Designing a minibinder against a Streptomyces acyl-CoA ligase

A tryptophan, surrounded by arginines and glutamates, marks the binding site on this acyl-CoA ligase from Streptomyces. The binder is a 68-residue miniprotein. All structures and binding effects described here are computed, not measured.

Target sequence: MPGTECRVADPDTGVPLGPGETGQVQVRGPQLMAGYLGESGPPADADGWFSTGDAGRIGPDGELYLADRLDDVFSYDSELVSPTAVEAVLAADARVEDCVAVGWPDPVHGALTWLGVVLADPAAPGLLDVLDSIVETANEQLAPHERIRRVEVLDTVPRTPAGKPERRSLRRALRLRAAAEAAV

Starting binder: MTYRAEVSHVRDLDSPEGWYAFLEIRATDDPDSGEVVGHLAVPIPPDEEPEEAGRAAAKAVVDRLNAQ

Folding the sequences together gives this model.
């Protein structure tokens, strides 16, 4: 029967990736050959695959897991980090009202995990100790390449009308901060 | 021309008590806007309160610029 096929491919080479590997989600199907993704979407490749601009992986059960826009995913030592996966670890912490994870550019590692955090009690004494405790707890649950290495307290997380974090503007700001830090 | 700074305080977890104040300097002839003219990173001494020290650094920079 006609159905949309999905796969995950290396965003740089286009080579299909195996289960558990994070990459660009691609789709193929009869409806997609007619420009289903709209005028602004990229054209299909020679084999009929459309690049969705989303990052995902195929689980051991064969299901597709979507986490992030590909532009929001970053790399530490050539291993991809999902901002949404990092944020999910923080969401379990009652001291965290809201958060957002973004790649902080780094000339040695490619990018470091930066976390912006909105505290449930921003007036509590011992702010440095609270931040370090939050990050230490989260980092015990994160893989080594995902670990938070920069943290900042925010008043609010900027969000789109759809309720998703405005990561593009944050990425821009962090690029400028990383450049300023390097010049010190 | 009048200058002002927005300050962000960032904990550097690769350093035991490391903090930076990051300054975004704007040249403003309108308090609601202004063209970004500079970005500075100011390391915070480990024995100082980061928010207070960062604000003091921003004031020093802005005062110098406005005195030109």
């Amino acid at each position: 029967m006609p159905g949309t096929e999905c796969r995950v491919a290396d965003p740089d080479t286009g080579v299909p990736l195996g289960p558990g590997e994070t990459g660009q989600v691609q789709v193929r199907g009869p409806q997609l050959m007619a420009g289903y993704l709209g005028e602004s979407g990229p054209p299909a490749d020679a084999d009929g695959w459309f690049s969705t601009g989303d990052a995902g992986r195929i689980g051991p059960d064969g299901e597709l897991y979507l986490a992030d826009r590909l532009d929001d995913v970053f790399s530490y030592d050539s291993e991809l980090v999902s901002p949404t996966a990092v944020e999910a670890v923080l969401a379990a912490d009652a001291r965290v009202e809201d958060c957002v994870a973004v790649g902080w550019p780094d000339p040695v590692h490619g990018a470091l995990t930066w976390l912006g955090v909105v505290l449930a009690d921003p007036a509590a004494p011992g702010l440095l100790d609270v931040l370090d405790s939050i990050v230490e707890t989260a980092n015990e649950q994160l893989a080594p390449h995902e670990r938070i290495r920069r943290v900042e307290v925010l008043d609010t997380v900027p969000r789109t009308p759809a309720g998703k974090p405005e990561r593009r503007s944050l990425r821009r700001a962090l690029r400028l901060r990383a450049a300023a830090e390097a010049a010190v | 021309m009048t200058y002002r700074a927005e300050v962000s305080h960032v904990r550097d977890l690769d350093s035991p008590e490391g903090w930076y104040a990051f300054l975004e300097i704007r040249a403003t002839d309108d308090p609601d806007s202004g063209e970004v003219v500079g970005h500075l990173a100011v390391p915070i001494p480990p024995d100082e309160e980061p928010e207070e020290a960062g604000r003091a650094a921003a004031k020093a920079v802005v005062d110098r610029l406005n005195a030109q």

The binder's first strand pairs with the target's backbone at Val151, while its second and third strands reach the target helix running through Leu176 to Glu181. Each mutant is compared with the parent sequence, meaning the best design so far.

1. What do Val10→Leu and Ala41→Val do together? Computed binding goes down sharply. In the parent sequence, Val10 on the first strand rests against the target's Trp104, Arg150 and Glu152, and Ala41 on the third meets Ala180. The mutant has no reliable placement. Either larger side chain may crowd the interface.

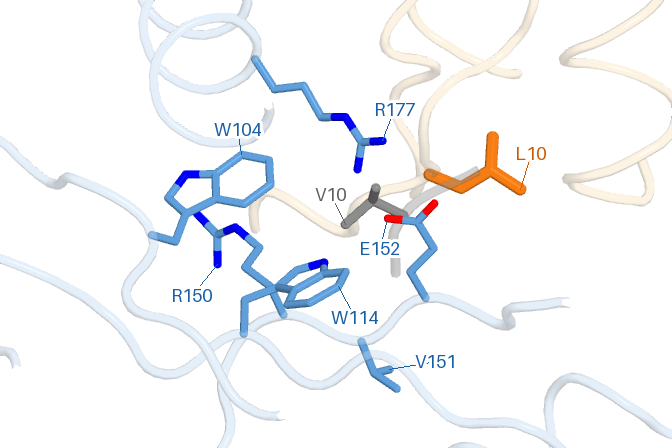
Val10→Leu laid onto the earlier design's pose, with the old side chain gray, the new one orange and target residues, including Trp104, Arg150 and Glu152, blue. Dashes in these pictures mark polar contacts in a single prediction; only those that persist from model to model count as bonds in the text.

2. How does Leu13→Gln fare? It is predicted to bind far more weakly. From a binder loop, Leu13 nestles against the target's Val135, Ile148 and Arg149 and makes a backbone hydrogen bond to Arg149. With glutamine the binding position becomes uncertain, probably because a polar amide suits this greasy patch poorly.

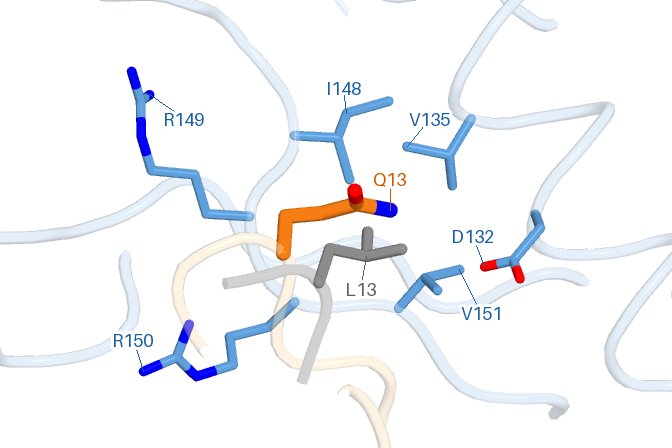
Leu13→Gln near target residues Val135, Ile148 and Arg149.

3. What follows from Arg11→Glu? The mutant underperforms badly in silico. Arg11, on the binder's first strand, forms a salt bridge with the target's Asp132 and a backbone hydrogen bond with Val151. Glutamate would put two negative charges together, which may explain why no convincing complex emerges.

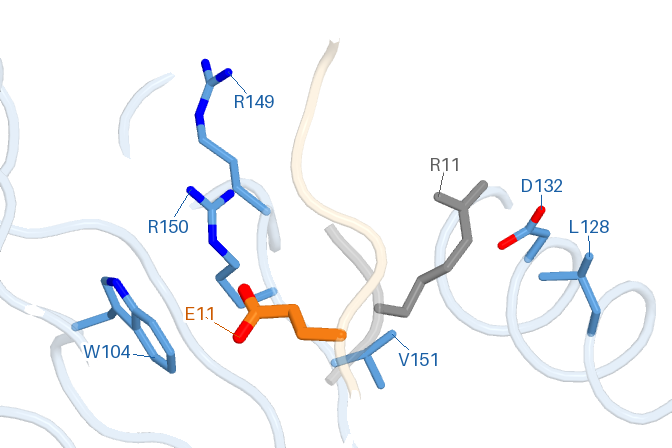
Arg11→Glu laid onto the earlier design's pose, near target residues Asp132 and Val151.

4. Does His9→Ile change anything? It is predicted to bind more tightly and joins the parent sequence. Both side chains at this first-strand position only graze the target's Val151 and Glu152. Elsewhere, binder Ala41 gains contact with Glu181 and binder Trp19 loses Leu131. These shifts do not clearly explain the gain.

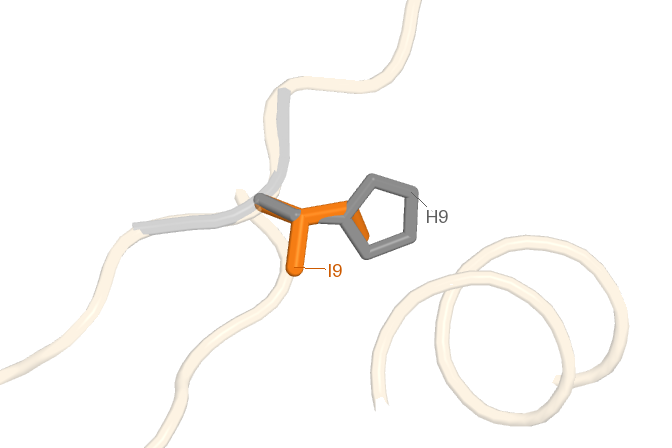
His9→Ile, with no target residue close enough to draw.

5. What about His39→Arg with Ala41→Leu? Computed binding goes down. On the binder's third strand, Arg39 keeps histidine's contact with the target's Leu176, while Leu41 retains Glu181 but trades Ala180 for Val184. Binder Tyr20 gains a hydrogen bond to Glu181 and touches Trp104, but Val10 and Phe22 both lose that tryptophan. The added bulk may displace the sheet.

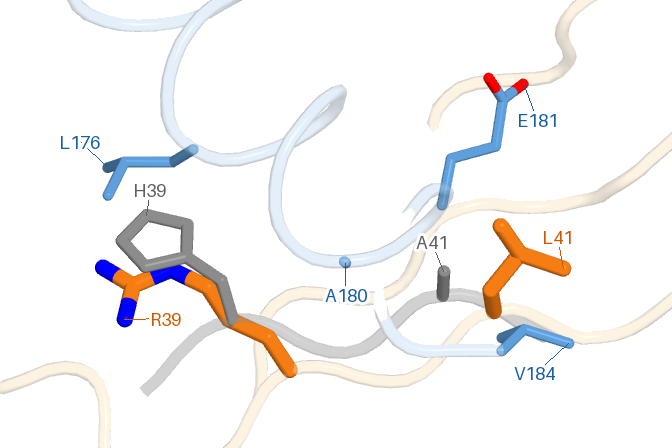
Ala41→Leu and His39→Arg near target residues Leu176, Ala180, Glu181 and Val184.

6. How do Leu13→Ala and Pro50→Ala fare together? The mutant is predicted to bind much more weakly. It cannot be placed with confidence. Alanine is probably too short to fill Leu13's place against the target's Val135 and Ile148, though replacing Pro50, which meets the target's Leu128 from the binder's helix, may also contribute.

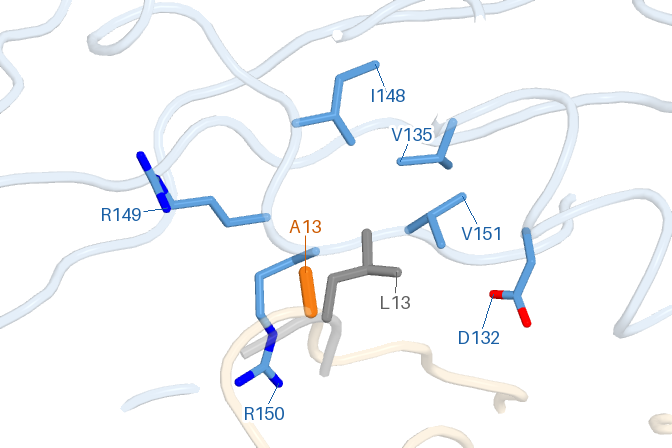
Leu13→Ala near target residues Val135, Ile148 and Arg149.

7. What does Ile9→Leu do? It outperforms the parent sequence in silico and is carried forward. Like isoleucine, leucine only brushes the target's Val151 and Glu152, so the contacts leave this result unexplained.

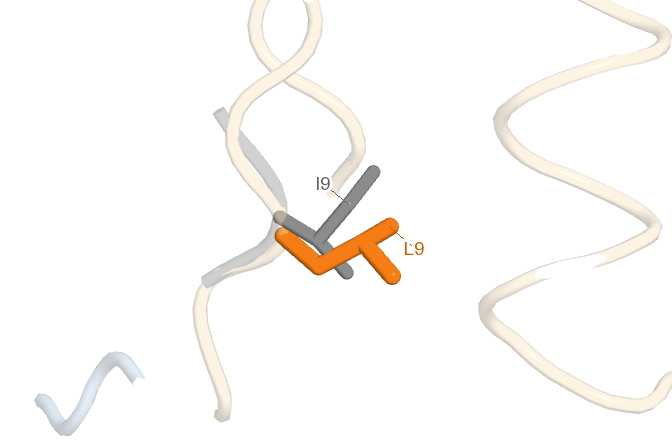
Ile9→Leu, with no target residue near enough to show.

8. What comes of pairing Arg11→Lys with Phe22→Leu? Computed binding falls steeply. Lysine preserves the salt bridge to the target's Asp132 and the backbone bond to Val151. On the binder's second strand, Phe22 spans the target's Trp104, Arg177 and Glu181, whereas leucine reaches only Arg177. Binder Ser8 also loses its hydrogen bond to Arg177, and Ala41 leaves the target helix. The missing ring is a plausible cause, but neither mutation is tested alone.

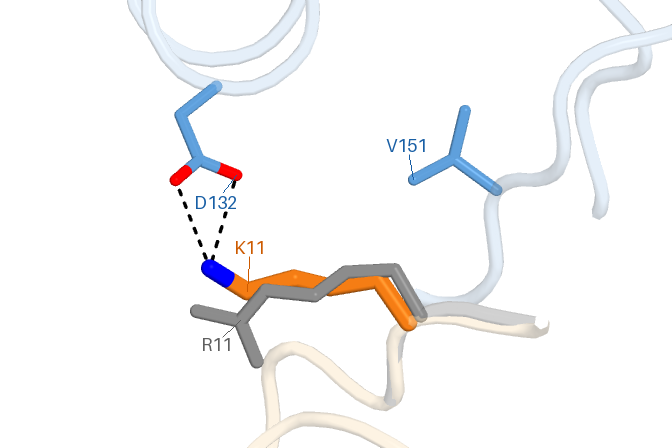
Arg11→Lys beside target residues Asp132 and Val151.

9. How does Arg11→Tyr compare? It underperforms by a wide margin in silico. No dependable binding position is found. Tyrosine is large but neutral, so it cannot replace arginine's salt bridge to the target's Asp132, which may account for the drop.

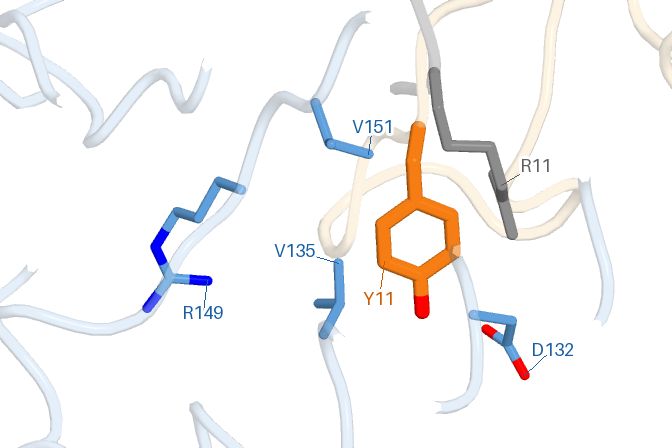
Arg11→Tyr near target residues Asp132, Val135, Arg149 and Val151.

10. And Arg11→Val? It is predicted to bind far more weakly. Valine generally suits strands, yet the complex is again uncertain. Together with glutamate and tyrosine, this suggests that the position needs a long, positive side chain to reach the target's Asp132.

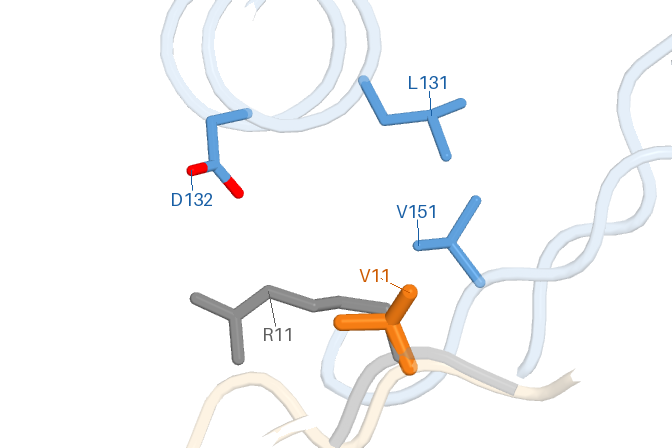
Arg11→Val near target residues Leu131, Asp132 and Val151.

11. What happens with Tyr20→Asn and Leu40→Phe? Computed binding is essentially unchanged, and the parent sequence stays. On the binder's second strand, asparagine gives up most of tyrosine's contact with the target's Glu181. On the third, either residue at position 40 only skims the target's Ala180. Both positions seem tolerant, unless their effects cancel.

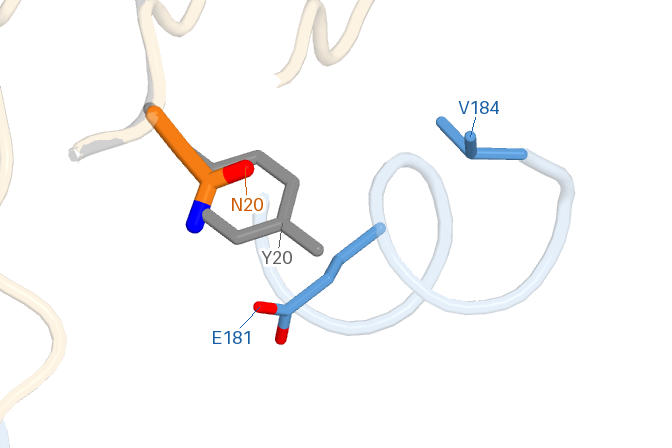
Tyr20→Asn near target residues Glu181 and Val184.

12. What is the effect of Pro50→Leu? Computed binding goes down heavily. Leucine still meets the target's Leu128, and binder Leu9 gains a backbone hydrogen bond to Val153. However, binder Val10 loses Trp104 and Arg150, and Arg11 stops packing against Val151. The helix mutation appears to shift how the first strand sits.

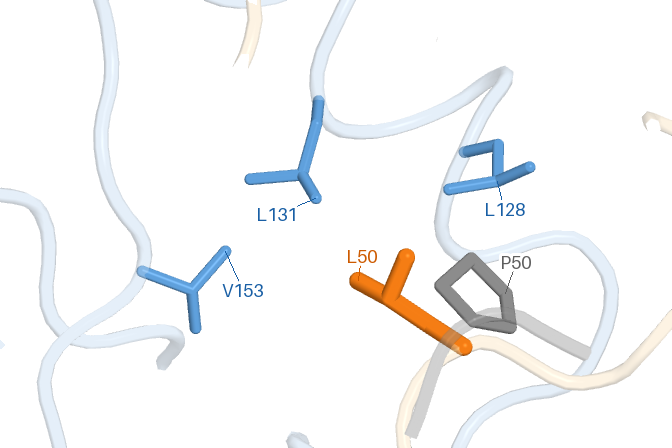
Pro50→Leu, with the old binder laid onto the new pose, near target residues Leu128, Leu131 and Val153.

13. Where do Asp14→Ser and Tyr20→Trp lead? The mutant is predicted to bind more tightly, and both mutations enter the parent sequence. In the binder's loop, serine gives up aspartate's salt bridges to the target's Arg149 and Arg150, while tryptophan lies against Glu181 as tyrosine does. Those bridges seem dispensable here, but the contacts do not reveal which mutation helps.

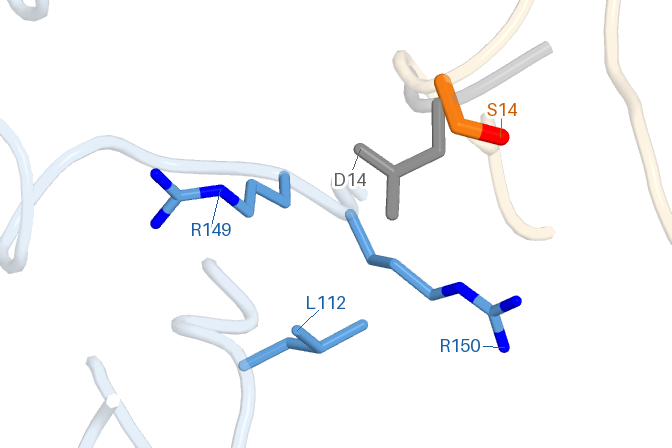
Asp14→Ser near target residues Leu112, Arg149 and Arg150.

14. How does Leu13→Asn with Ala41→Leu perform? It underperforms severely in silico. Its placement is unreliable, whereas the earlier Leu41 mutant still has a defined position against the target's Glu181. Suspicion therefore falls mainly on the short, polar asparagine, a poor substitute for leucine beside the target's Val135 and Ile148.

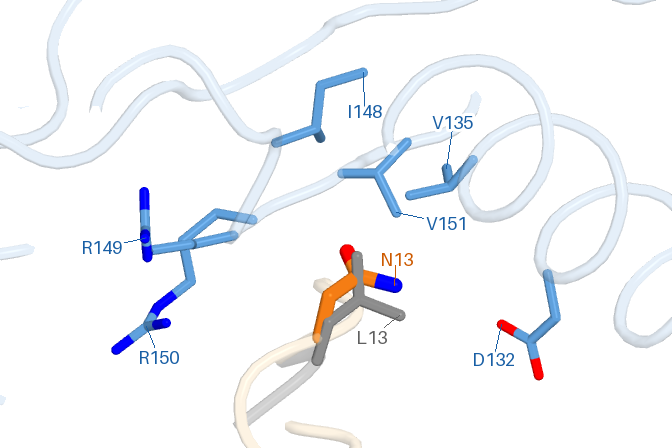
Leu13→Asn near target residues Val135, Ile148 and Arg149.

15. Does Leu40→Arg make a difference? Computed binding stays about level, and the mutation is not kept. Leucine and arginine alike scarcely reach the target's Ala180, which probably explains why the added charge matters so little.

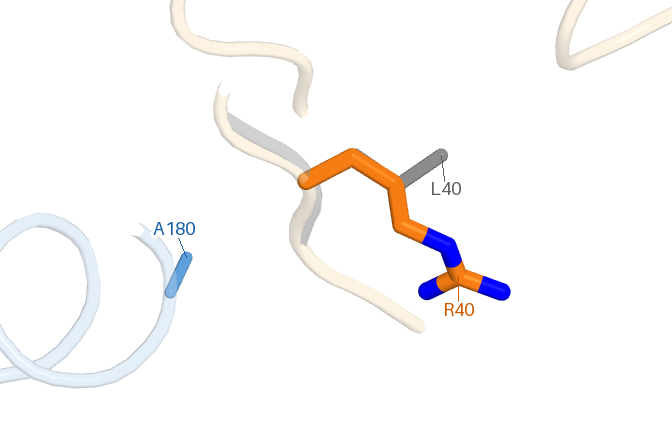
Leu40→Arg near target residue Ala180.

16. What do Trp20→Arg and His39→Arg yield? The mutant is predicted to bind more weakly. Binder Arg20 gains a salt bridge to the target's Glu181 but also approaches its Arg150, where repulsion may offset the benefit. Binder Arg39 still touches Leu176. Both mutants containing Arg39 underperform in silico, so it could share the blame.

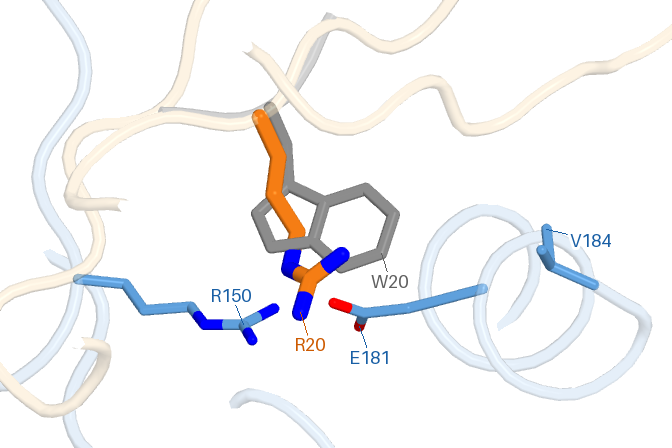
Trp20→Arg near target residues Arg150, Glu181 and Val184.

The best design carries His9→Leu, Asp14→Ser and Tyr20→Trp. It is predicted to bind far more tightly than the starting binder, with a confidently modelled interface.

Final binder: MTYRAEVSLVRDLSSPEGWWAFLEIRATDDPDSGEVVGHLAVPIPPDEEPEEAGRAAAKAVVDRLNAQ

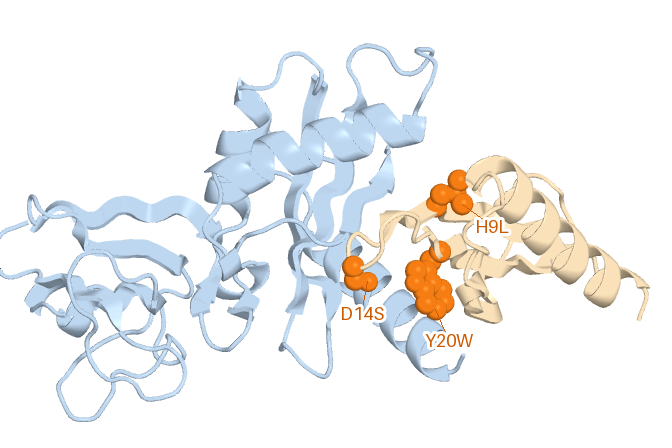
The whole final complex, with the target pale blue, the binder pale orange and side chains that differ from the start as orange spheres.

Against this target, the predictions favor a binder strand and loop that bond to the backbone at Val151 and Arg149. Binder position 11 calls for a long, positive side chain facing the target's Asp132, with arginine best supported, and position 13 for a hydrophobic leucine against Val135 and Ile148. Paired mutations also suggest keeping the binder's compact Val10 and aromatic Phe22 at the target's Trp104, and its small Ala41 and His39 along the target helix.

The predictions further favor leucine at binder position 9 and the combination of Ser14 with Trp20, while position 40 appears tolerant. They argue against neutral or acidic residues at 11, polar or small ones at 13, extra bulk at 10 and 41, and leucine in place of Pro50.